The binder covers a largely hydrophobic face of the target's β-strands, together with the helices and loops along its rim. The target is a VRR-NUC domain-containing protein from Fusobacterium, and the binder is a nanobody.

Target sequence: MKKSEREIEAYLVKSIKNKNGLCMKWTSPGNAGVPDRIVIVPGGDVYFVELKAEGKREDLSPLQRNFINKLKNLNCDARVIASFKEVDEFIEEVMPNEVYTT

Starting nanobody: EVQLVESGGGLVQPGGSLRLSCAASGRTESIFLMAWYRQAPGKGRELVAGIIIGGNTDYADSVKGRFTISRDNAKNTLYLQMNSLRPEDTAVYYCAARTLRIPSESDPEGGVQLYWGQGTLVTVSS

The predicted pose of the binder on its target:
């Protein structure tokens, strides 16, 4: 059964929080097409994540596509996540596996 | 070209409160995200709380309900109100800011940068 955008977003939020990151909804009334979420990881890196329902990964509005491209041109990590598998892959890619030592 | 200076750390008894401040100066108009981190002796740095400029916040589970992050835009100052402090909250607390400038005619290159403060020590002990 295909996962909804809401289900994938909830899974991302839970997965980030379980790994001591933060996952904040980005609202910008004057800017259309901003990504749904800003993710902060313990090392300080920031990721811009647009969420889509499973099977709808390519369903970006022109405004969403343009803003994501602007972020990529600034060497920001801006991506689309559209499945639980992609959330798991994102977590494995971006979360540190170790705690800082003295 | 953003400078961050933390203050408000000190010694406090368990159950007490402290309010940390982080004064931002320089080109602060491009800041879109600020956060507090902490590093306890012998441990790695951990994320405590974050705020997107405009009011969206989030907290580490270990501090949720006890700590409140806020920002005074007029003073360009980030705050961390820490209540019900515990010995395990003992750490150096760091302010961080991330800037984002979208390319425009007045700033055709744009930019993304991460800035850190020097840290302020919080000790929670009897």
């Amino acid at each position: 059964m295909k996962k909804s955008e809401r289900e994938i977003e909830a899974y991302l939020v839970k997965s980030i929080k379980n790994k001591n990151g933060l996952c904040m909804k980005w609202t910008s009334p004057g800017n259309a097409g901003v990504p749904d979420r800003i993710v902060i990881v313990p090392g300080g890196d920031v990721y811009f994540v647009e969420l889509k329902a499973e099977g709808k990964r390519e369903d970006l509005s022109p405004l969403q596509r343009n803003f994501i491209n602007k972020l990529k041109n600034l060497n920001c990590d801006a991506r689309v996540i559209a499945s639980f598998k992609e959330v798991d892959e994102f977590i494995e890619e971006v979360m540190p596996n170790e705690v800082y030592t003295t | 070209e953003v400078q961050l200076v933390e203050s408000g750390g000190g010694l406090v008894q368990p159950g007490g409160s402290l309010r940390l401040s982080c004064a931002a100066s320089g080109r602060t108009e491009s800041i879109f995200l600020m956060a507090w981190y902490r590093q306890a002796p012998g441990k790695g740095r951990e994320l405590v709380a974050g705020i997107i400029i405009g009011g969206n916040t989030d907290y580490a589970d270990s501090v949720k309900g006890r700590f409140t992050i806020s920002r005074d835009n007029a003073k360009n100052t980030l705050y961390l109100q820490m209540n019900s402090l515990r010995p395990e909250d003992t750490a150096v607390y760091y302010c961080a800011a991330r800037t984002l400038r979208i390319p425009s005619e007045s700033d055709p290159e744009g930019g993304v940068q991460l800035y850190w403060g020097q840290g302020t020590l919080v000790t929670v002990s009897s």

Nothing here has been measured: all structures and effects on binding are computed predictions. Residues are numbered sequentially along each chain, without an antibody numbering scheme. Each trial modifies the best design so far and is compared with it, and substitutions carry forward only where stated.

What does I102→G do in the binder's CDR3?

Prediction: The stability of the complex is essentially unchanged. Isoleucine rests against target K70, whereas glycine only grazes target L74. Nearby, binder V112 loses its contacts while binder L100 and G111 engage L74, a rearrangement that may offset the loss.

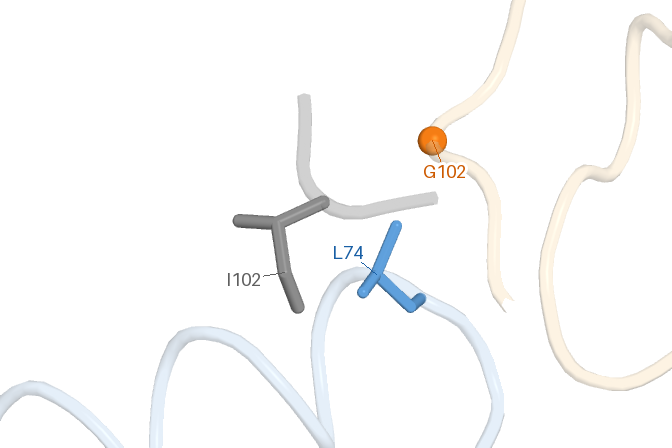
I102→G near target L74, with the old binder overlaid on the new pose; close-ups show old side chains in gray, new ones in orange and target residues in blue. These views use one predicted model apiece and draw its polar contacts as dashes; the description keeps to bonds found in a majority of the models.

How does the complex respond to D58→I in CDR2?

Prediction: The substitution is expected to destabilize it. The aspartate forms a salt bridge with target K17, hydrogen-bonds to the backbone of C23 and lies against L22 and M24. Isoleucine can make neither polar interaction, a likely reason for the loss, though the variant has no reliable modelled position.

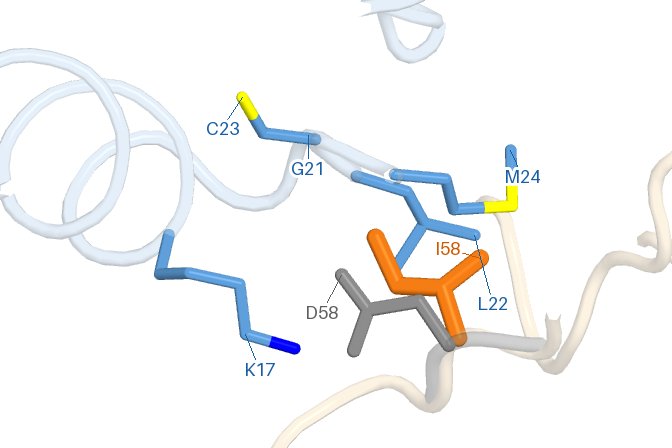
D58→I overlaid on the earlier pose, with target K17, L22, C23 and M24.

What follows from pairing I52→L in CDR2 with L100→F in CDR3?

Prediction: Together they are predicted to destabilize the complex. Binder I52 nestles against target M24, W26 and I38, and binder L100 meets target L71. Both replacements remain hydrophobic, so shape or size may be the problem, but the new contacts are uncertain and neither substitution can be singled out.

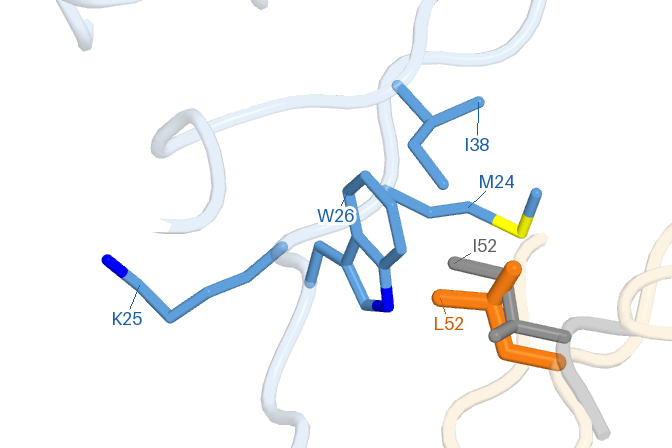
I52→L beside target M24, W26 and I38.

Suppose CDR1 takes L33→Y while CDR3 takes R98→V. What happens?

Prediction: A less stable complex is expected. Binder L33 contacts target I40, while binder R98 lies on target V46 and hydrogen-bonds to the G44 backbone. Tyrosine might crowd the first site, and a valine side chain cannot supply that bond. With no dependable placement for the variant, both remain possibilities.

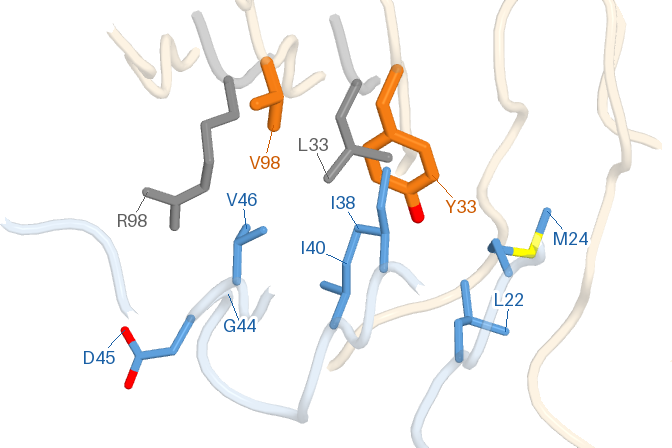
L33→Y and R98→V with target I40, G44 and V46.

What about L33→R, together with Y59→E in CDR2?

Prediction: This pair is predicted to destabilize the complex severely. Arginine would bring a charge to the hydrophobic contact with target I40. Binder Y59 bonds to target K17 through its backbone, which glutamate could in principle also do. That casts suspicion on arginine, but the trial neither separates the two nor yields a trustworthy structure.

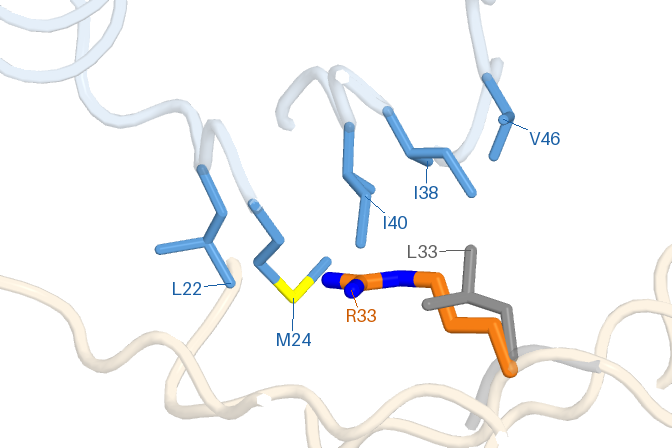
L33→R overlaid on the earlier pose, with target L22, M24, I38, I40 and V46.

How do G54→F and D58→N, both in CDR2, fare?

Prediction: They are expected to destabilize the complex. Binder G54 has no lasting target contact, and the variant's placement is unresolved. Asparagine keeps roughly the shape of D58 but lacks the charge that pairs with target K17. That could explain the result, as could the bulk added at 54.

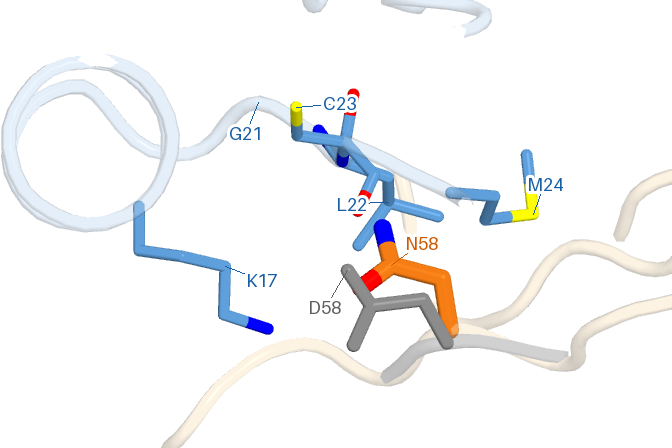
D58→N overlaid on the earlier pose, with target K17, L22, C23 and M24.

What is the effect of V112→I in CDR3?

Prediction: Modelled stability stays about level. Valine touches target L74 and C76; isoleucine keeps C76 and reaches F48 in place of L74, while binder Y37 gains contact with target G44. The exchange of hydrophobic partners appears to be an even one.

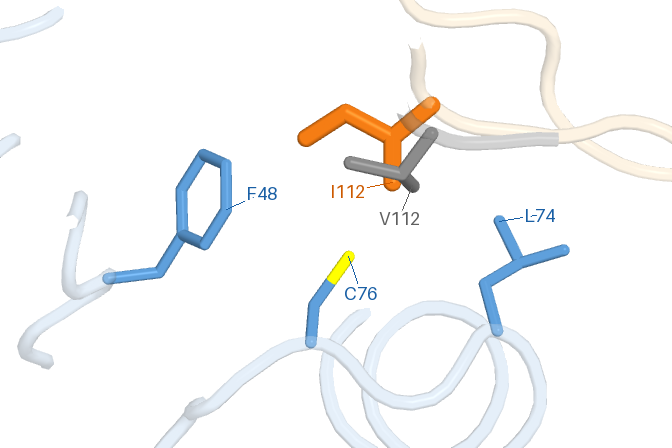
V112→I among target F48, L74 and C76.

What if CDR3 receives both R101→I and G111→R?

Prediction: The pair is predicted neither to stabilize nor to destabilize the complex appreciably. Both positions merely brush target L74, before and after, which may be why such different side chains are tolerated. Binder Y37 again picks up target G44, without evident benefit.

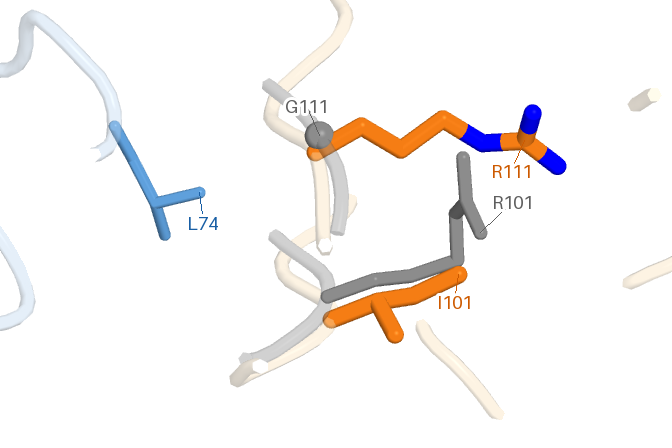
R101→I and G111→R near target L74.

Where does L114→K in CDR3 leave the design?

Prediction: It is predicted to stabilize the complex. Leucine has no consistent partner on the target, whereas lysine forms a salt bridge with target D45. The new charge pair seems to outweigh losses at binder D58, which gives up its bond to the C23 backbone and its packing against K17 but keeps its salt bridge. This variant becomes the best design so far.

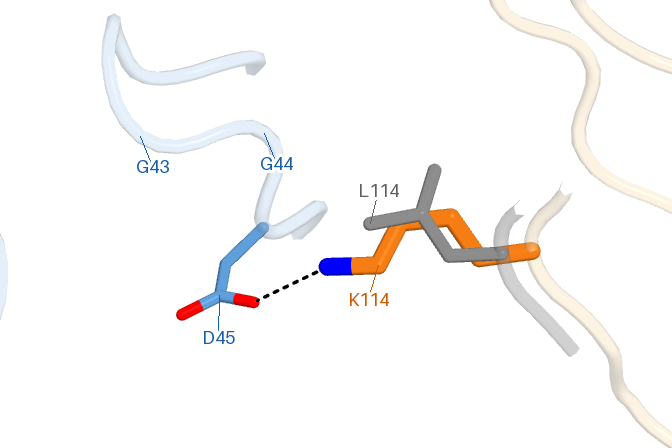
L114→K beside target G43, G44 and D45.

With K114 in place, what does D58→M do?

Prediction: A large loss of stability is expected. Methionine could plausibly lie against target L22 and M24 as aspartate does, but it cannot form the salt bridge with K17. Its own contacts cannot be assigned with confidence. Still, isoleucine, asparagine and methionine all remove the charge and all appear in poorer variants, suggesting that the charge matters.

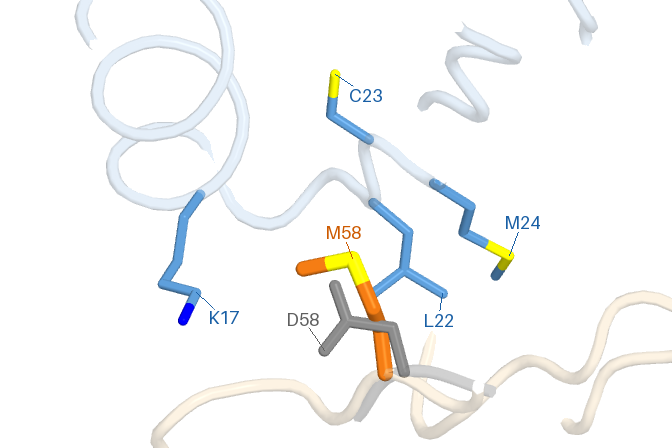
D58→M with target K17, L22, C23 and M24.

How does I52→T combine with E105→S in CDR3?

Prediction: The combination is predicted to destabilize the complex greatly. Threonine offers less hydrophobic surface than isoleucine to target M24, W26 and I38, while binder E105 has no persistent contact to lose. Position 52 is the likelier cause, although it is not tested alone and the variant finds no convincing orientation.

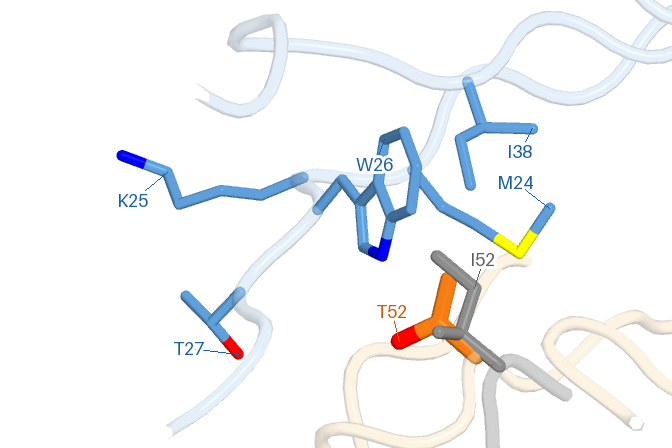
I52→T beside target M24, W26 and I38.

What comes of R101→M by itself?

Prediction: Computed stability hardly moves. Methionine, like arginine, only skims target L74, and an added contact between binder R98 and target G44 makes no clear difference. As with isoleucine earlier, position 101 seems to have little say in the interface.

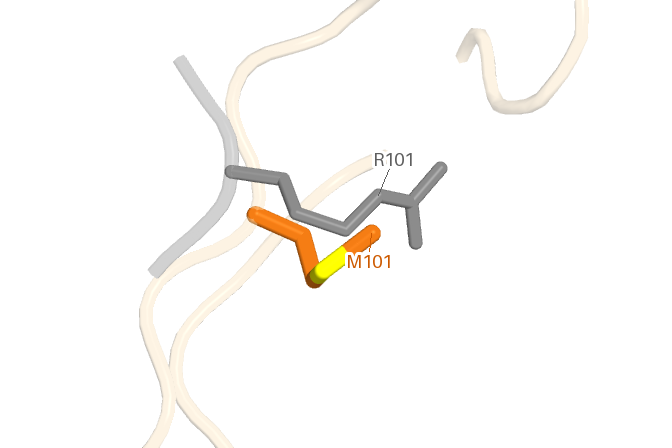
R101→M, with no target residue close enough to draw.

And L100→G, one position earlier in the loop?

Prediction: This substitution is expected to destabilize the complex. Leucine leans on L71 in a target helix, and glycine leaves that contact empty. Binder F32 also shifts from target I38 to V46. Lost hydrophobic packing is a reasonable explanation, perhaps compounded by a more flexible loop.

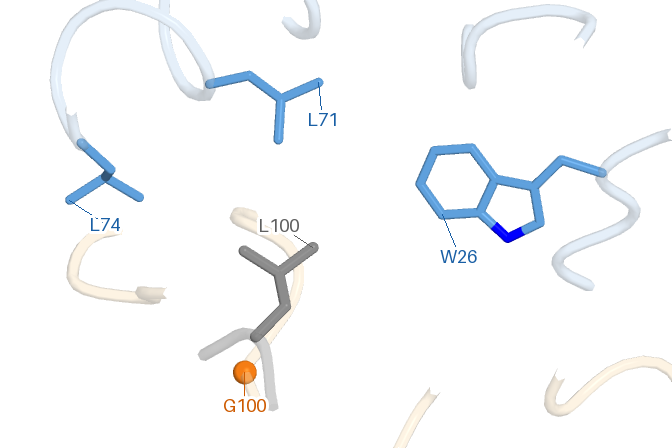
L100→G with target W26, L71 and L74.

What does the binder make of V112→T?

Prediction: Threonine is predicted to stabilize the complex. It resembles valine in shape, with a hydroxyl replacing a methyl group. It keeps the contact with target C76 but loses L74, and binder Y37 loses a hydrogen bond to the backbone of target V41. These contacts do not explain the gain. T112 joins K114 in the best design so far.

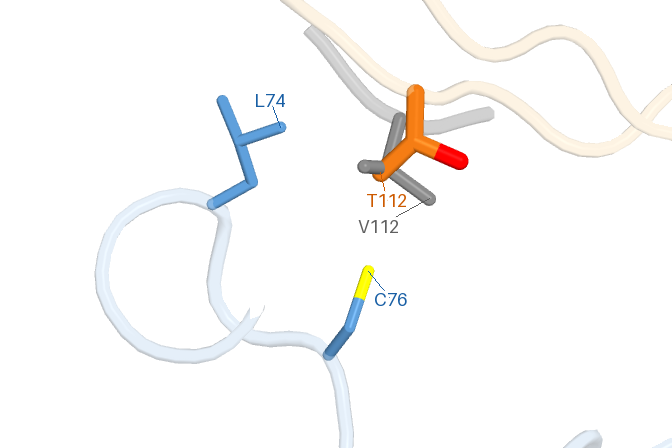
V112→T beside target L74 and C76.

What happens when R98→Y and G111→F enter CDR3 together?

Prediction: They are predicted to stabilize the complex strongly. In the best design so far, R98 only rests on target V46. Tyrosine keeps that contact, lies against G44 and hydrogen-bonds to its backbone; a glycine's exposed backbone may suit a flat ring bearing a hydroxyl. Binder F111, like the glycine it replaces, scarcely reaches target L74.

Elsewhere, binder Y37 and K114 gain hydrogen bonds to the backbones of target V41 and G44, respectively, although binder K64 comes near the like charge of target K17. The contacts point toward Y98, but the credit belongs to the pair, and both carry forward.

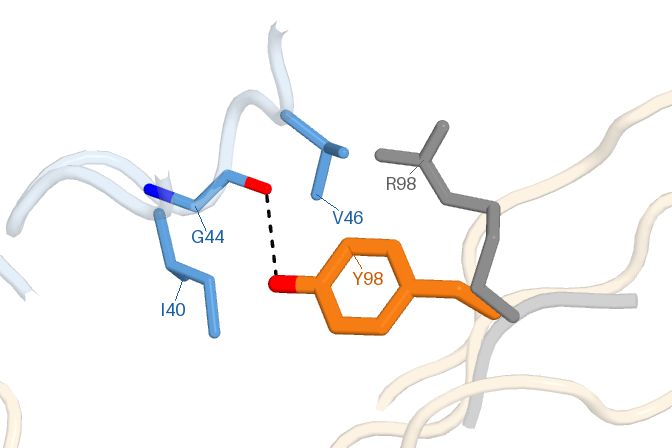
R98→Y with target I40, G44 and V46.

How does G110→E in CDR3 affect this design?

Prediction: It is expected to destabilize the complex sharply. Glycine makes only glancing contact with target L74, whereas glutamate settles against it, as does binder P103. More contact evidently need not help. A charge beside a hydrophobic side chain may be costly, or the loop may need a backbone conformation that favors glycine.

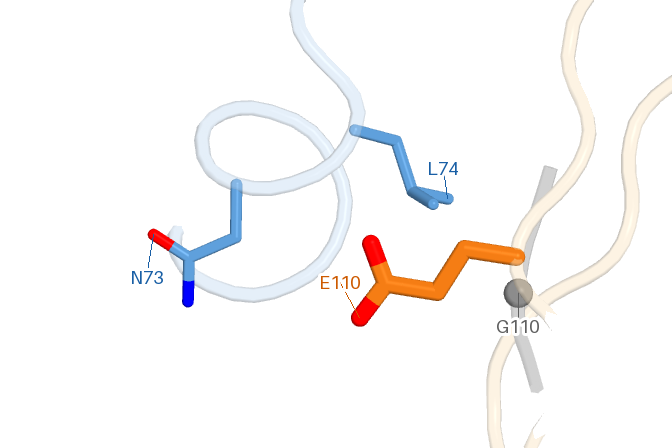
G110→E near target N73 and L74.

What results from I51→F in CDR2 with I102→D in CDR3?

Prediction: The modelled complex is destabilized. Position 51 stays at the fringe of target M24 with either residue. At 102, packing against target F67 and K70 gives way to a salt bridge with K70, and binder L100 loses target W26. The charge pair may not repay the lost packing, though the bulkier F51 could also contribute.

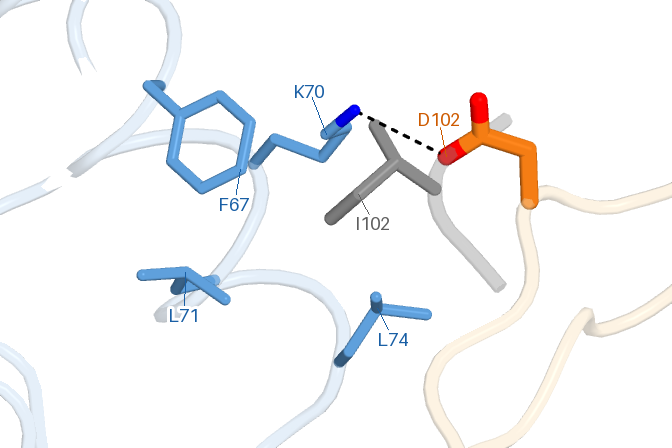
I102→D with target F67, K70, L71 and L74.

The best design overall carries R98→Y, G111→F, V112→T and L114→K. It is predicted to form a far more stable complex than the starting nanobody, and its interface is modelled with confidence.

Final nanobody: EVQLVESGGGLVQPGGSLRLSCAASGRTESIFLMAWYRQAPGKGRELVAGIIIGGNTDYADSVKGRFTISRDNAKNTLYLQMNSLRPEDTAVYYCAAYTLRIPSESDPEGFTQKYWGQGTLVTVSS

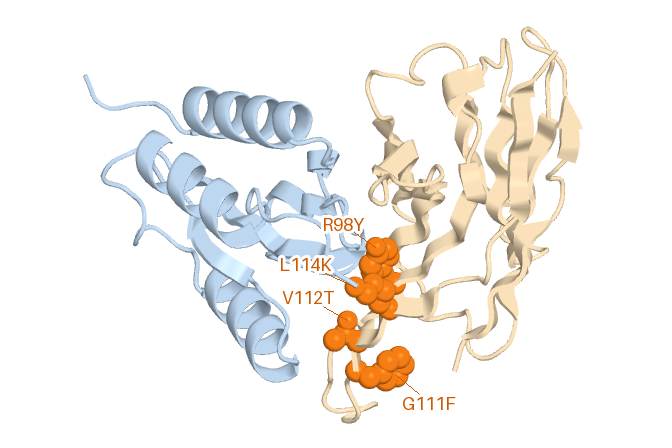
The whole final complex, with the target in pale blue, the binder in pale orange and side chains that differ from the start as orange spheres.

What, then, does this target want from a binder? The predictions favor hydrophobic side chains over its strands: binder F32 on target I38 and F48, L33 and framework L47 on I40, and I52 on M24, W26 and I38. Binder L100 extends this cover to target L71.

Around that center, they favor matching charges and bonds to the target's backbone. Binder D58 and D61 pair with target K17, and binder K114 pairs with target D45. Binder Y37, Y98 and K114 hydrogen-bond to the backbone at target V41 and G44, with the benefit of Y98 seen only alongside F111. Threonine is preferred to valine at binder position 112, while 101 accepts varied side chains.

The predictions argue against removing the charge at binder position 58, stripping the side chain from 100 or placing glutamate at 110. Less directly, since the evidence comes from paired substitutions, they also discourage tyrosine or arginine at 33, leucine or threonine at 52, and aspartate at 102.